# Nanobody mutations against an excisionase family DNA binding protein

A histidine on a helix near the target's N terminus lies among framework and CDR3 side chains of the starting nanobody. The target is an excisionase family DNA binding protein from Kineococcus xinjiangensis, and the binder is a VHH of 122 residues. All structures and binding changes described here are computed, and none has been tested by experiment.

Target sequence: MVGMTRHLDALFDCYGPHLTINDLMAILGVSRATAYKLVQHGEVPAYRVGSSWLILRDEVREHLAAGSNQTGGQPALGEGDSDPA

Starting binder: QVQLQESGGGLVQAGGSLRLSCAASGTTYSITHMGWYRQAPGKEREFVATISYGGSALYADSVKGRFTISRDNAKNTVYLQMNSLKPEDTAVYYCAVLEIYRVGGFVVNEYWGQGTQVTVSS

In silico complex, binder last:
């Protein structure tokens, strides 16, 4: 049990187990078109179910957590990422 | 480096109101989420409310209908209007902000304020 709650974790706990495209837009701060592109290109974890997308909250949370400054999972800030993340 | 400055805490009678503010400065990227958390004596820090850049708000069940989160993007400031305060709302209230952006993979930057004390007396 960590001594402080990460804002990222608390944010995701407010959502149900499935995310809508609108939820992704709000979480990621992107347009609807960009949200669809991210799922279509596999840059956000999602599953194709018929003509729609199944987006699992906990898989998106884990995907973002890998780039968090709270776990040492991201490169040093300030110069951008010159190597793959 | 993002710096956060909370204000608006204090002592208030039960049933009263307070308005918390948190101003973010030193921002390199747009702040995608701003939120409020609280920690009562002897308890773990808990989520209170969060608001996205576009104004979508989420609340803990314990504060729904009594607390309202809002933000002013021009001032890079988040507010928490706390009405109908109860002694159990007594805690240190923390502001937190989140930046999420892509440079290949996703980068997630999280920053916390130092906290402001809210005390609700009966």
């Amino acid at each position: 049990m960590v001594g402080m709650t990460r804002h990222l974790d608390a944010l995701f706990d407010c959502y149900g187990p499935h995310l809508t495209i609108n939820d992704l837009m709000a979480i990621l701060g992107v347009s609807r078109a960009t949200a669809y592109k991210l799922v279509q290109h596999g840059e956000v974890p999602a599953y194709r179910v018929g003509s729609s997308w199944l987006i699992l909250r906990d898989e998106v949370r884990e995907h973002l957590a890998a780039g968090s400054n709270q776990t040492g999972g991201q490169p040093a800030l300030g110069e951008g990422d010159s190597d793959p993340a | 480096q993002v710096q956060l400055q909370e204000s608006g805490g204090g002592l208030v009678q039960a049933g009263g109101s307070l308005r918390l503010s948190c101003a973010a400065s030193g921002t390199t990227y747009s702040i995608t989420h701003m939120g409020w958390y609280r920690q009562a004596p002897g308890k773990e820090r808990e989520f209170v409310a969060t608001i996205s850049y576009g104004g979508s708000a989420l609340y803990a069940d314990s504060v729904k209908g009594r607390f309202t989160i809002s933000r002013d993007n021009a001032k890079n400031t988040v507010y928490l209007q706390m009405n109908s305060l109860k002694p159990e709302d007594t805690a240190v209230y923390y502001c937190a902000v989140l930046e999420i952006y892509r440079v290949g993979g996703f980068v997630v930057n999280e920053y916390w304020g130092q906290g402001t004390q809210v005390t609700v007396s009966s």

Numbering is sequential along each chain and follows no antibody scheme. Each mutation is made on the best design so far, the incumbent, and compared with it.

## Trial 1. Position 106

Were the binder to take on methionine in place of Phe106, the predicted result would be weaker binding. This CDR3 phenylalanine sits in a largely hydrophobic pocket formed by target Leu28, Leu38, Val44, His63 and Leu64. The mutant cannot be placed reliably, suggesting that a flexible chain substitutes poorly for the flat ring.

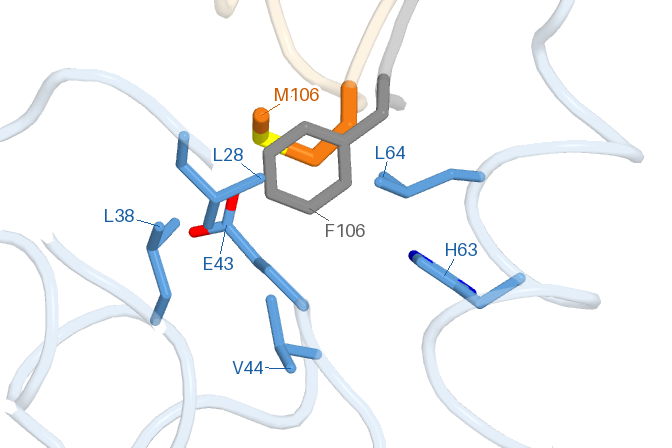
Methionine (orange) in place of Phe106 (gray), with target residues including Leu28, Val44 and Leu64 in blue. These views use one predicted model apiece and draw its polar contacts as dashes; some don't hold up in repeat predictions, and the text doesn't count them.

## Trial 2. Position 98

Proline in place of Leu98 enters as a predicted regression from the incumbent. The CDR3 leucine rests against target Leu8, whereas the mutant has no dependable binding geometry. Loss of that nonpolar contact may be responsible, as may proline's constraint on the backbone.

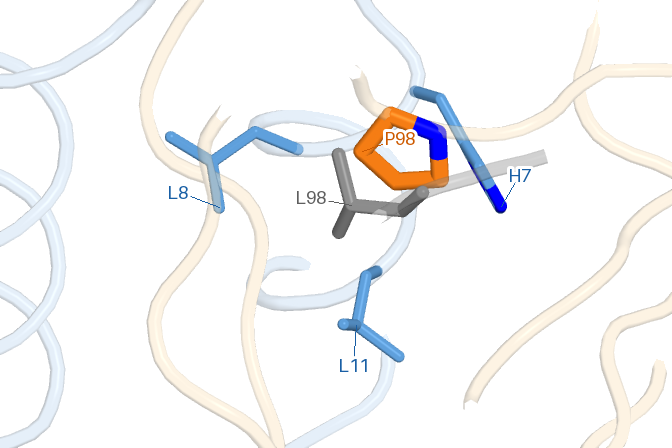
Proline in place of Leu98, overlaid on the earlier pose beside target His7, Leu8 and Leu11.

## Trial 3. Position 106

With alanine in place of Phe106, modelled binding weakens sharply. The mutant's position on the target is uncertain, but a methyl group would presumably leave most of the phenylalanine's pocket empty.

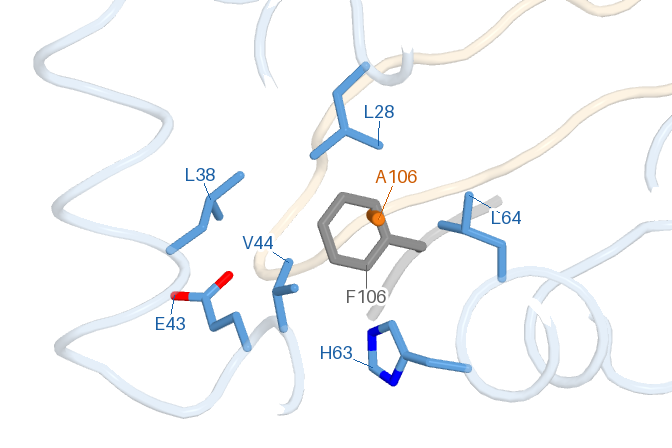
Alanine in place of Phe106, with target Leu28, Leu38, Val44 and Leu64.

## Trial 4. Position 52

Tyrosine in place of Ser52 is expected to make the binder neither tighter nor looser. The CDR2 serine only grazes target Ala26, and the larger tyrosine finds no lasting partner. Binder Glu110 loses its hydrogen bond to the target Leu8 backbone at no evident cost. The starting design remains the incumbent.

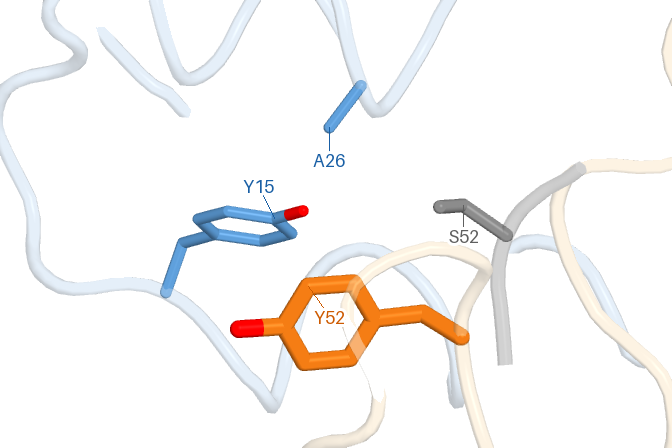
Tyrosine in place of Ser52, with target Tyr15 and Ala26.

## Trial 5. Position 108

Checked computationally, tyrosine in place of Val108 looks like a downgrade. The CDR3 valine lies against target Leu64 and Ser68, while its backbone forms hydrogen bonds with those of target Gly67 and Asn69. No convincing complex emerges for the mutant, perhaps because the ring is too bulky for so close an approach.

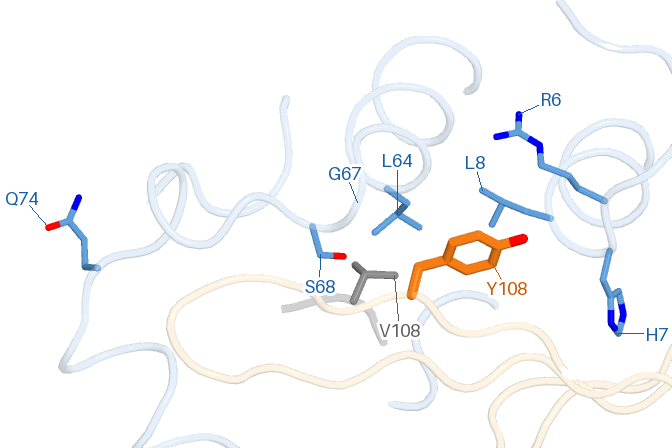
Tyrosine in place of Val108, with target Leu64, Gly67 and Ser68.

## Trial 6. Position 109

The mutant with tyrosine in place of Asn109 is classed as neutral for predicted affinity. The CDR3 asparagine skims target Asn69 and Gln74, and tyrosine settles against that Asn69. Target His7 switches its hydrogen bond from binder Tyr37 to Thr50, and binder Glu110 loses its bond to the target Leu8 backbone. These changes may offset one another, and the mutation is not kept.

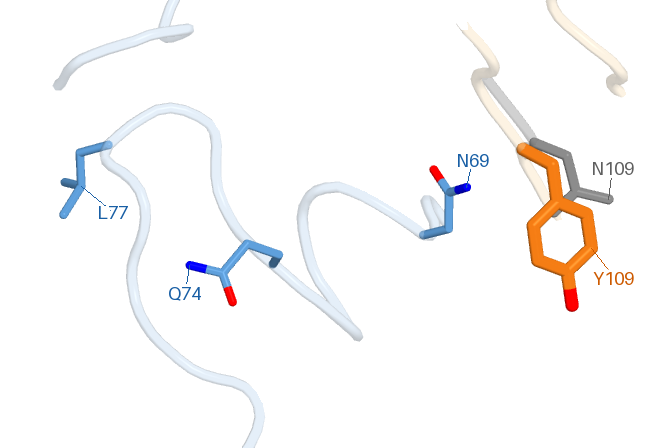
Tyrosine in place of Asn109, with target Asn69, Gln74 and Leu77.

## Trial 7. Position 103

Were the binder to carry arginine in place of Val103, predicted binding would improve. Neither side chain makes persistent contact with the target from this CDR3 position. Binder Thr50 replaces Tyr37 in bonding to target His7, and binder Glu110 releases the target Leu8 backbone. The same changes bring no gain in trial 6, so the contacts do not explain the result. Arg103 is carried forward.

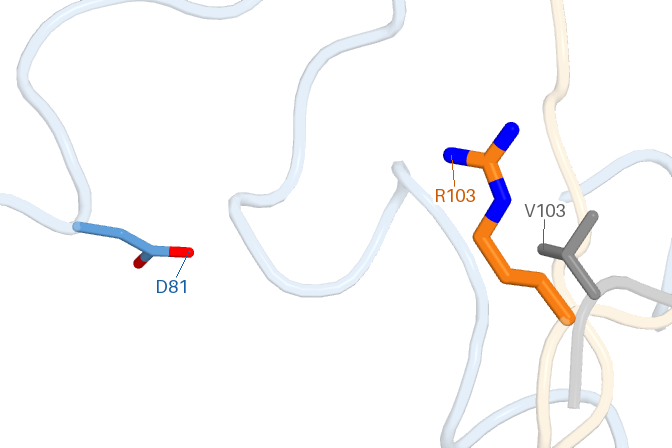
Arginine in place of Val103, with target Asp81.

## Trial 8. Position 106

Tryptophan in place of Phe106 registers as a computed step back from the incumbent. The indole keeps the pocket contacts except target His63 and donates a hydrogen bond to the target Glu43 backbone. However, the binder shifts: despite some new packing, its Arg102 leaves target Leu38, and its Val108 and Glu110 lose backbone hydrogen bonds to target Gly67 and Asn69, respectively. The larger ring seems to fit only at its neighbours' expense.

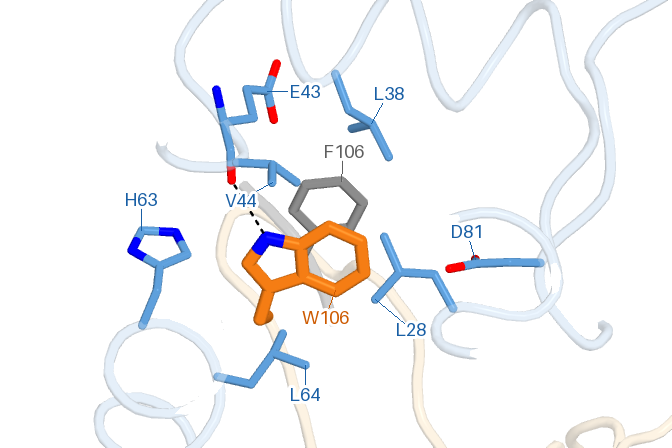
Tryptophan in place of Phe106, with target Leu38, Glu43, His63 and Leu64.

## Trial 9. Position 106

With methionine in place of Phe106, now alongside binder Arg103, predicted binding weakens greatly. As in trial 1, the ring's pocket contacts give way to an unresolved arrangement, so the arginine apparently cannot compensate.

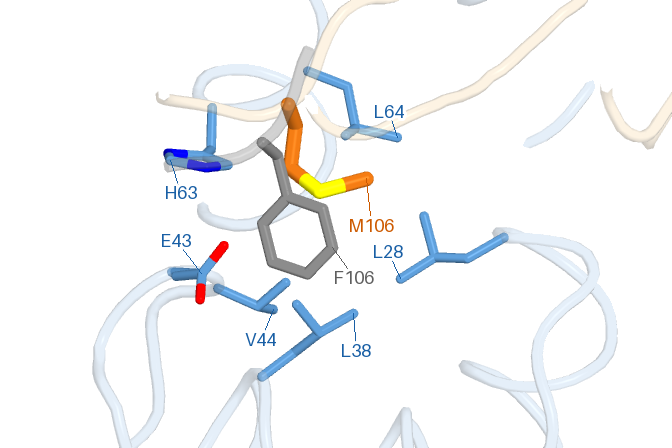
Methionine in place of Phe106, with target Leu28, Leu38, Val44 and His63.

## Trial 10. Position 106

Tyrosine in place of Phe106 is predicted to make a looser binder than the incumbent. The ring still meets target Leu28, Val44, His63 and Leu64 but loses Leu38. Its hydroxyl gains no hydrogen bond to the target and is probably costly to bury in nonpolar surroundings.

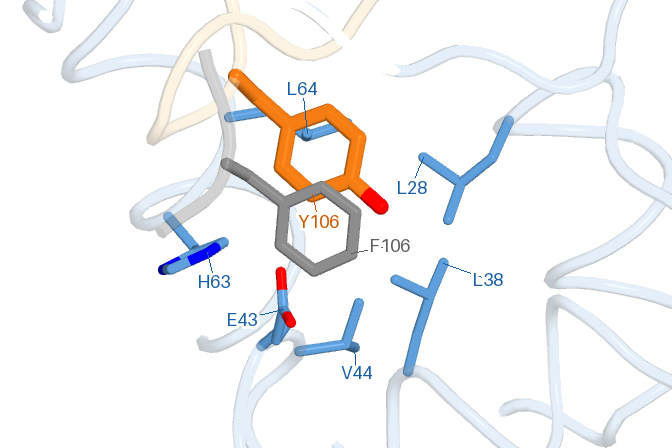
Tyrosine in place of Phe106, with target Leu28, Leu38, Val44 and Leu64.

## Trial 11. Position 50

In the model, arginine in place of Thr50 looks like a downgrade. The CDR2 threonine forms a hydrogen bond with target His7. Arginine reaches the target Leu11 backbone instead, leaving the histidine to bond with binder Tyr37. A long, charged side chain may suit this partly nonpolar helix face less well.

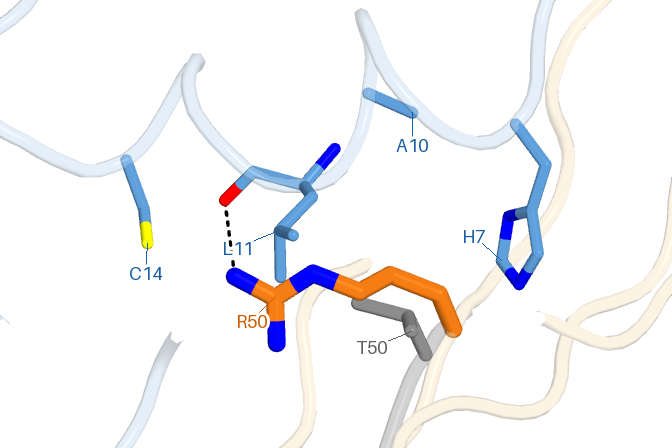
Arginine in place of Thr50, with target His7, Ala10, Leu11 and Cys14.

## Trial 12. Position 35

The mutant with tyrosine in place of Gly35 is classed, by prediction, as strongly affinity-reducing. The CDR1 glycine scarcely reaches target His7, whereas tyrosine presses against it and bonds to its backbone. Binder Tyr37 and Trp112 also regain contacts with the histidine, but binder Thr50 and Leu98 lose theirs, and binder His33 loses its bond to the target Ile27 backbone. Glycine probably leaves room that the target helix needs.

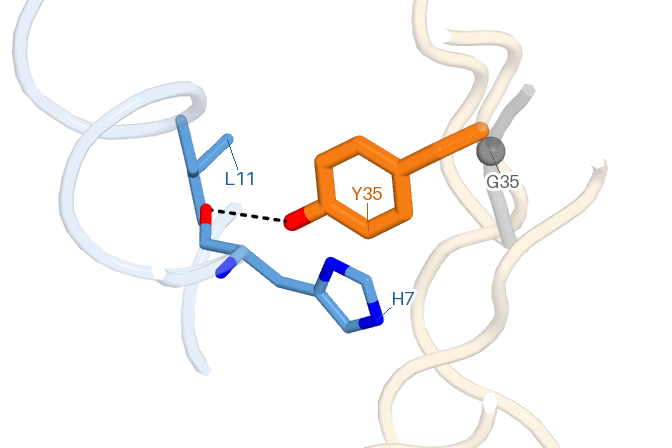
Tyrosine in place of Gly35, with target His7 and Leu11.

## Trial 13. Position 50

Were the binder to take on serine in place of Thr50, computed binding would decline. Serine keeps a hydroxyl yet loses the hydrogen bond, merely brushing target His7 and Leu11. Contacts regained by binder Tyr37, Glu110 and Trp112 do not make up the difference. Threonine's methyl branch may help orient its hydroxyl toward the histidine.

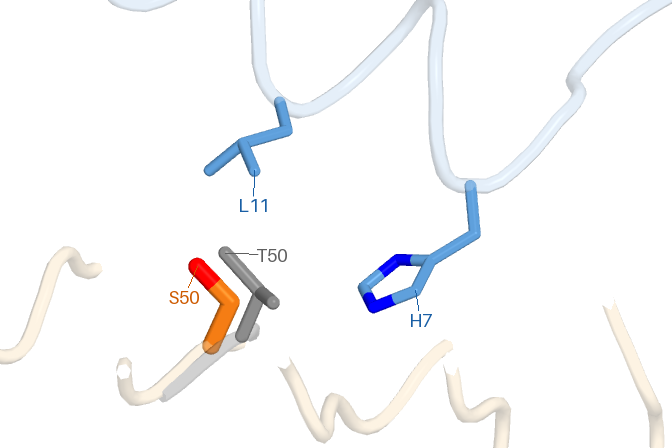
Serine in place of Thr50, with target His7 and Leu11.

## Trial 14. Position 98

Threonine in place of Leu98 enters as a large predicted regression. In the incumbent, leucine contacts both target His7 and Leu8, while the mutant adopts no trustworthy orientation. Taken with the proline result, this suggests that leucine's nonpolar reach matters here.

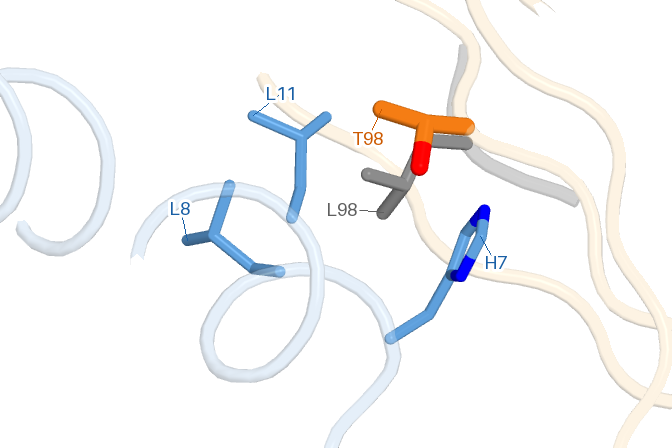
Threonine in place of Leu98, with target His7, Leu8 and Leu11.

## Trial 15. Position 111

With proline in place of Tyr111, predicted binding falls steeply. The CDR3 tyrosine has only marginal contact with target Asn69, so lost packing hardly explains why the mutant cannot be placed with confidence. Proline may distort the backbone next to binder Glu110 or disturb the fold.

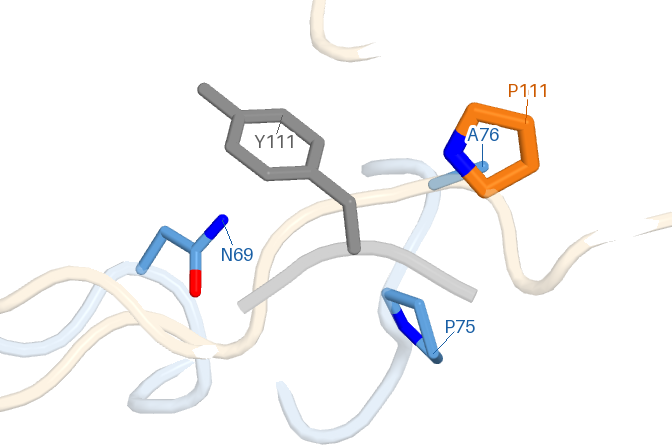
Proline in place of Tyr111, overlaid on the earlier pose beside target Asn69, Pro75 and Ala76.

## Trial 16. Position 110

Serine in place of Glu110 is expected to loosen binding. The CDR3 glutamate lies along target Arg6, His7 and Gln70 and accepts a hydrogen bond from the histidine's backbone. Serine retains only the contact with target Gln70 and a main-chain bond to target Asn69, and binder Thr50 also lets go of the histidine. A carboxylate suits the exposed amides at a helix's start, which serine is probably too short to reach.

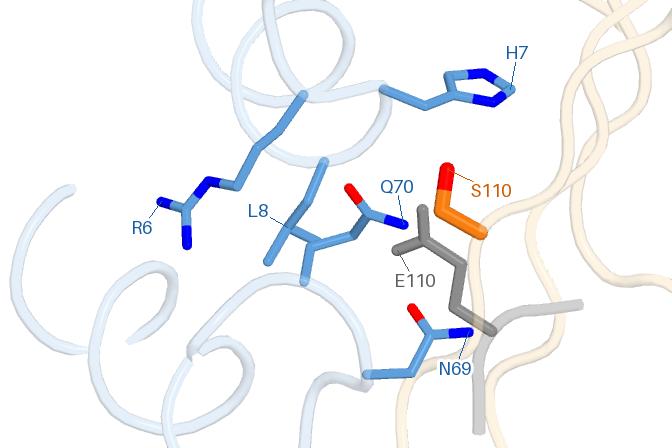
Serine in place of Glu110, with target Arg6, His7, Asn69 and Gln70.

## Trial 17. Position 53

Checked by computation, lysine in place of Tyr53 looks like an upgrade. The CDR2 tyrosine has no stable partner on the target, whereas lysine lies against target Gly29 and bonds to its backbone. The flexible chain plausibly brings an amine to a loop carbonyl that the rigid ring misses. Lys53 joins Arg103 in the incumbent.

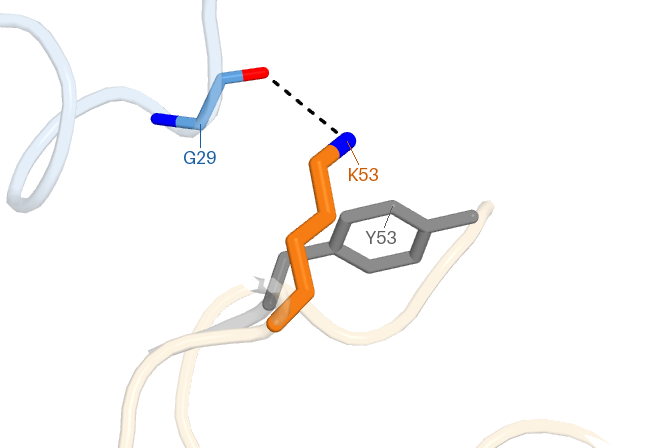
Lysine in place of Tyr53, with target Gly29.

## Trial 18. Position 58

The mutant with tryptophan in place of Leu58 is classed as reducing predicted affinity. Both residues contact target Cys14 and Tyr15 from CDR2, and tryptophan adds a hydrogen bond to the cysteine's backbone. However, binder His33 and Thr50 lose their bonds to target Ile27 and His7, respectively, and binder Lys53 loses its packing against target Gly29. The indole's bulk may unsettle the surrounding interface.

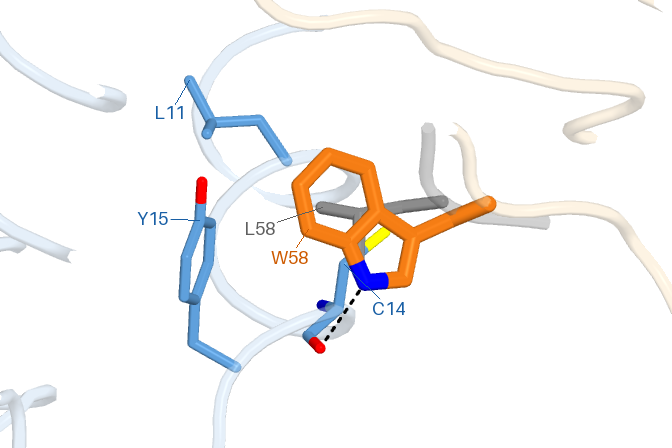
Tryptophan in place of Leu58, with target Leu11, Cys14 and Tyr15.

## Trial 19. Position 58

Were the binder to take on histidine in place of Leu58, the predicted result would be improved binding. Histidine preserves leucine's contacts with target Cys14 and Tyr15 and adds a hydrogen bond to that tyrosine, with no losses elsewhere. Its ring appears compact enough to supply a polar partner without crowding. His58 is kept.

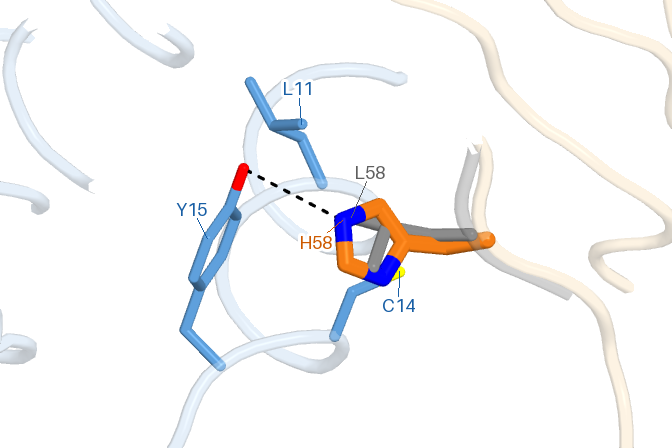
Histidine in place of Leu58, with target Leu11, Cys14 and Tyr15.

## The resulting design and the target's preferences

The best design carries lysine in place of Tyr53, histidine in place of Leu58 and arginine in place of Val103. It is predicted to bind far better than the starting design, and its interface is modelled with confidence.

Final binder: QVQLQESGGGLVQAGGSLRLSCAASGTTYSITHMGWYRQAPGKEREFVATISKGGSAHYADSVKGRFTISRDNAKNTVYLQMNSLKPEDTAVYYCAVLEIYRRGGFVVNEYWGQGTQVTVSS

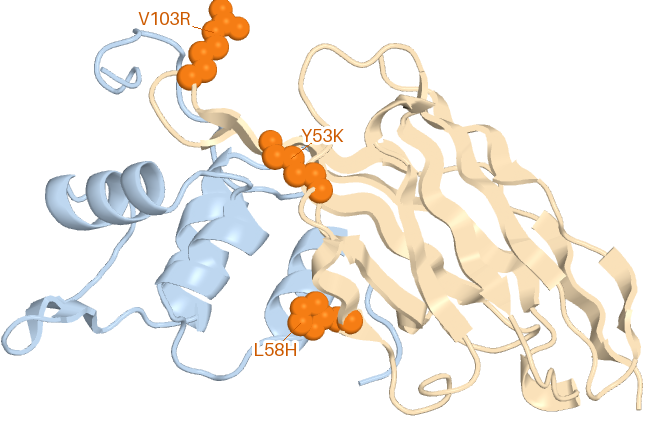
The whole final complex, with the target in pale blue, the binder in pale orange and the mutated side chains as orange spheres.

The predictions favor a binder anchored through CDR3. Phenylalanine at 106 suits the target's hydrophobic pocket better than the smaller, more flexible, larger or more polar residues tried. Around it, the binder does best with a nonpolar leucine at 98, a compact valine at 108 where the backbones pair, and a glutamate at 110 long enough to reach the target His7 backbone. Beside that histidine, binder Gly35 appears to provide space and Thr50 a hydrogen bond, while binder His33 holds the backbone of target Ala26 and Ile27.

In CDR2, the predictions favor polar side chains that add hydrogen bonds without disturbing existing ones: lysine at 53 toward target Gly29 and histidine at 58 toward target Tyr15. Arginine is preferred at binder position 103, for reasons the contacts leave open. The predictions argue against proline at binder positions 98 and 111, shorter side chains at 98 and 110, serine or arginine at 50, and bulky rings at 35, 58 and 108, even where such a ring makes a new hydrogen bond of its own.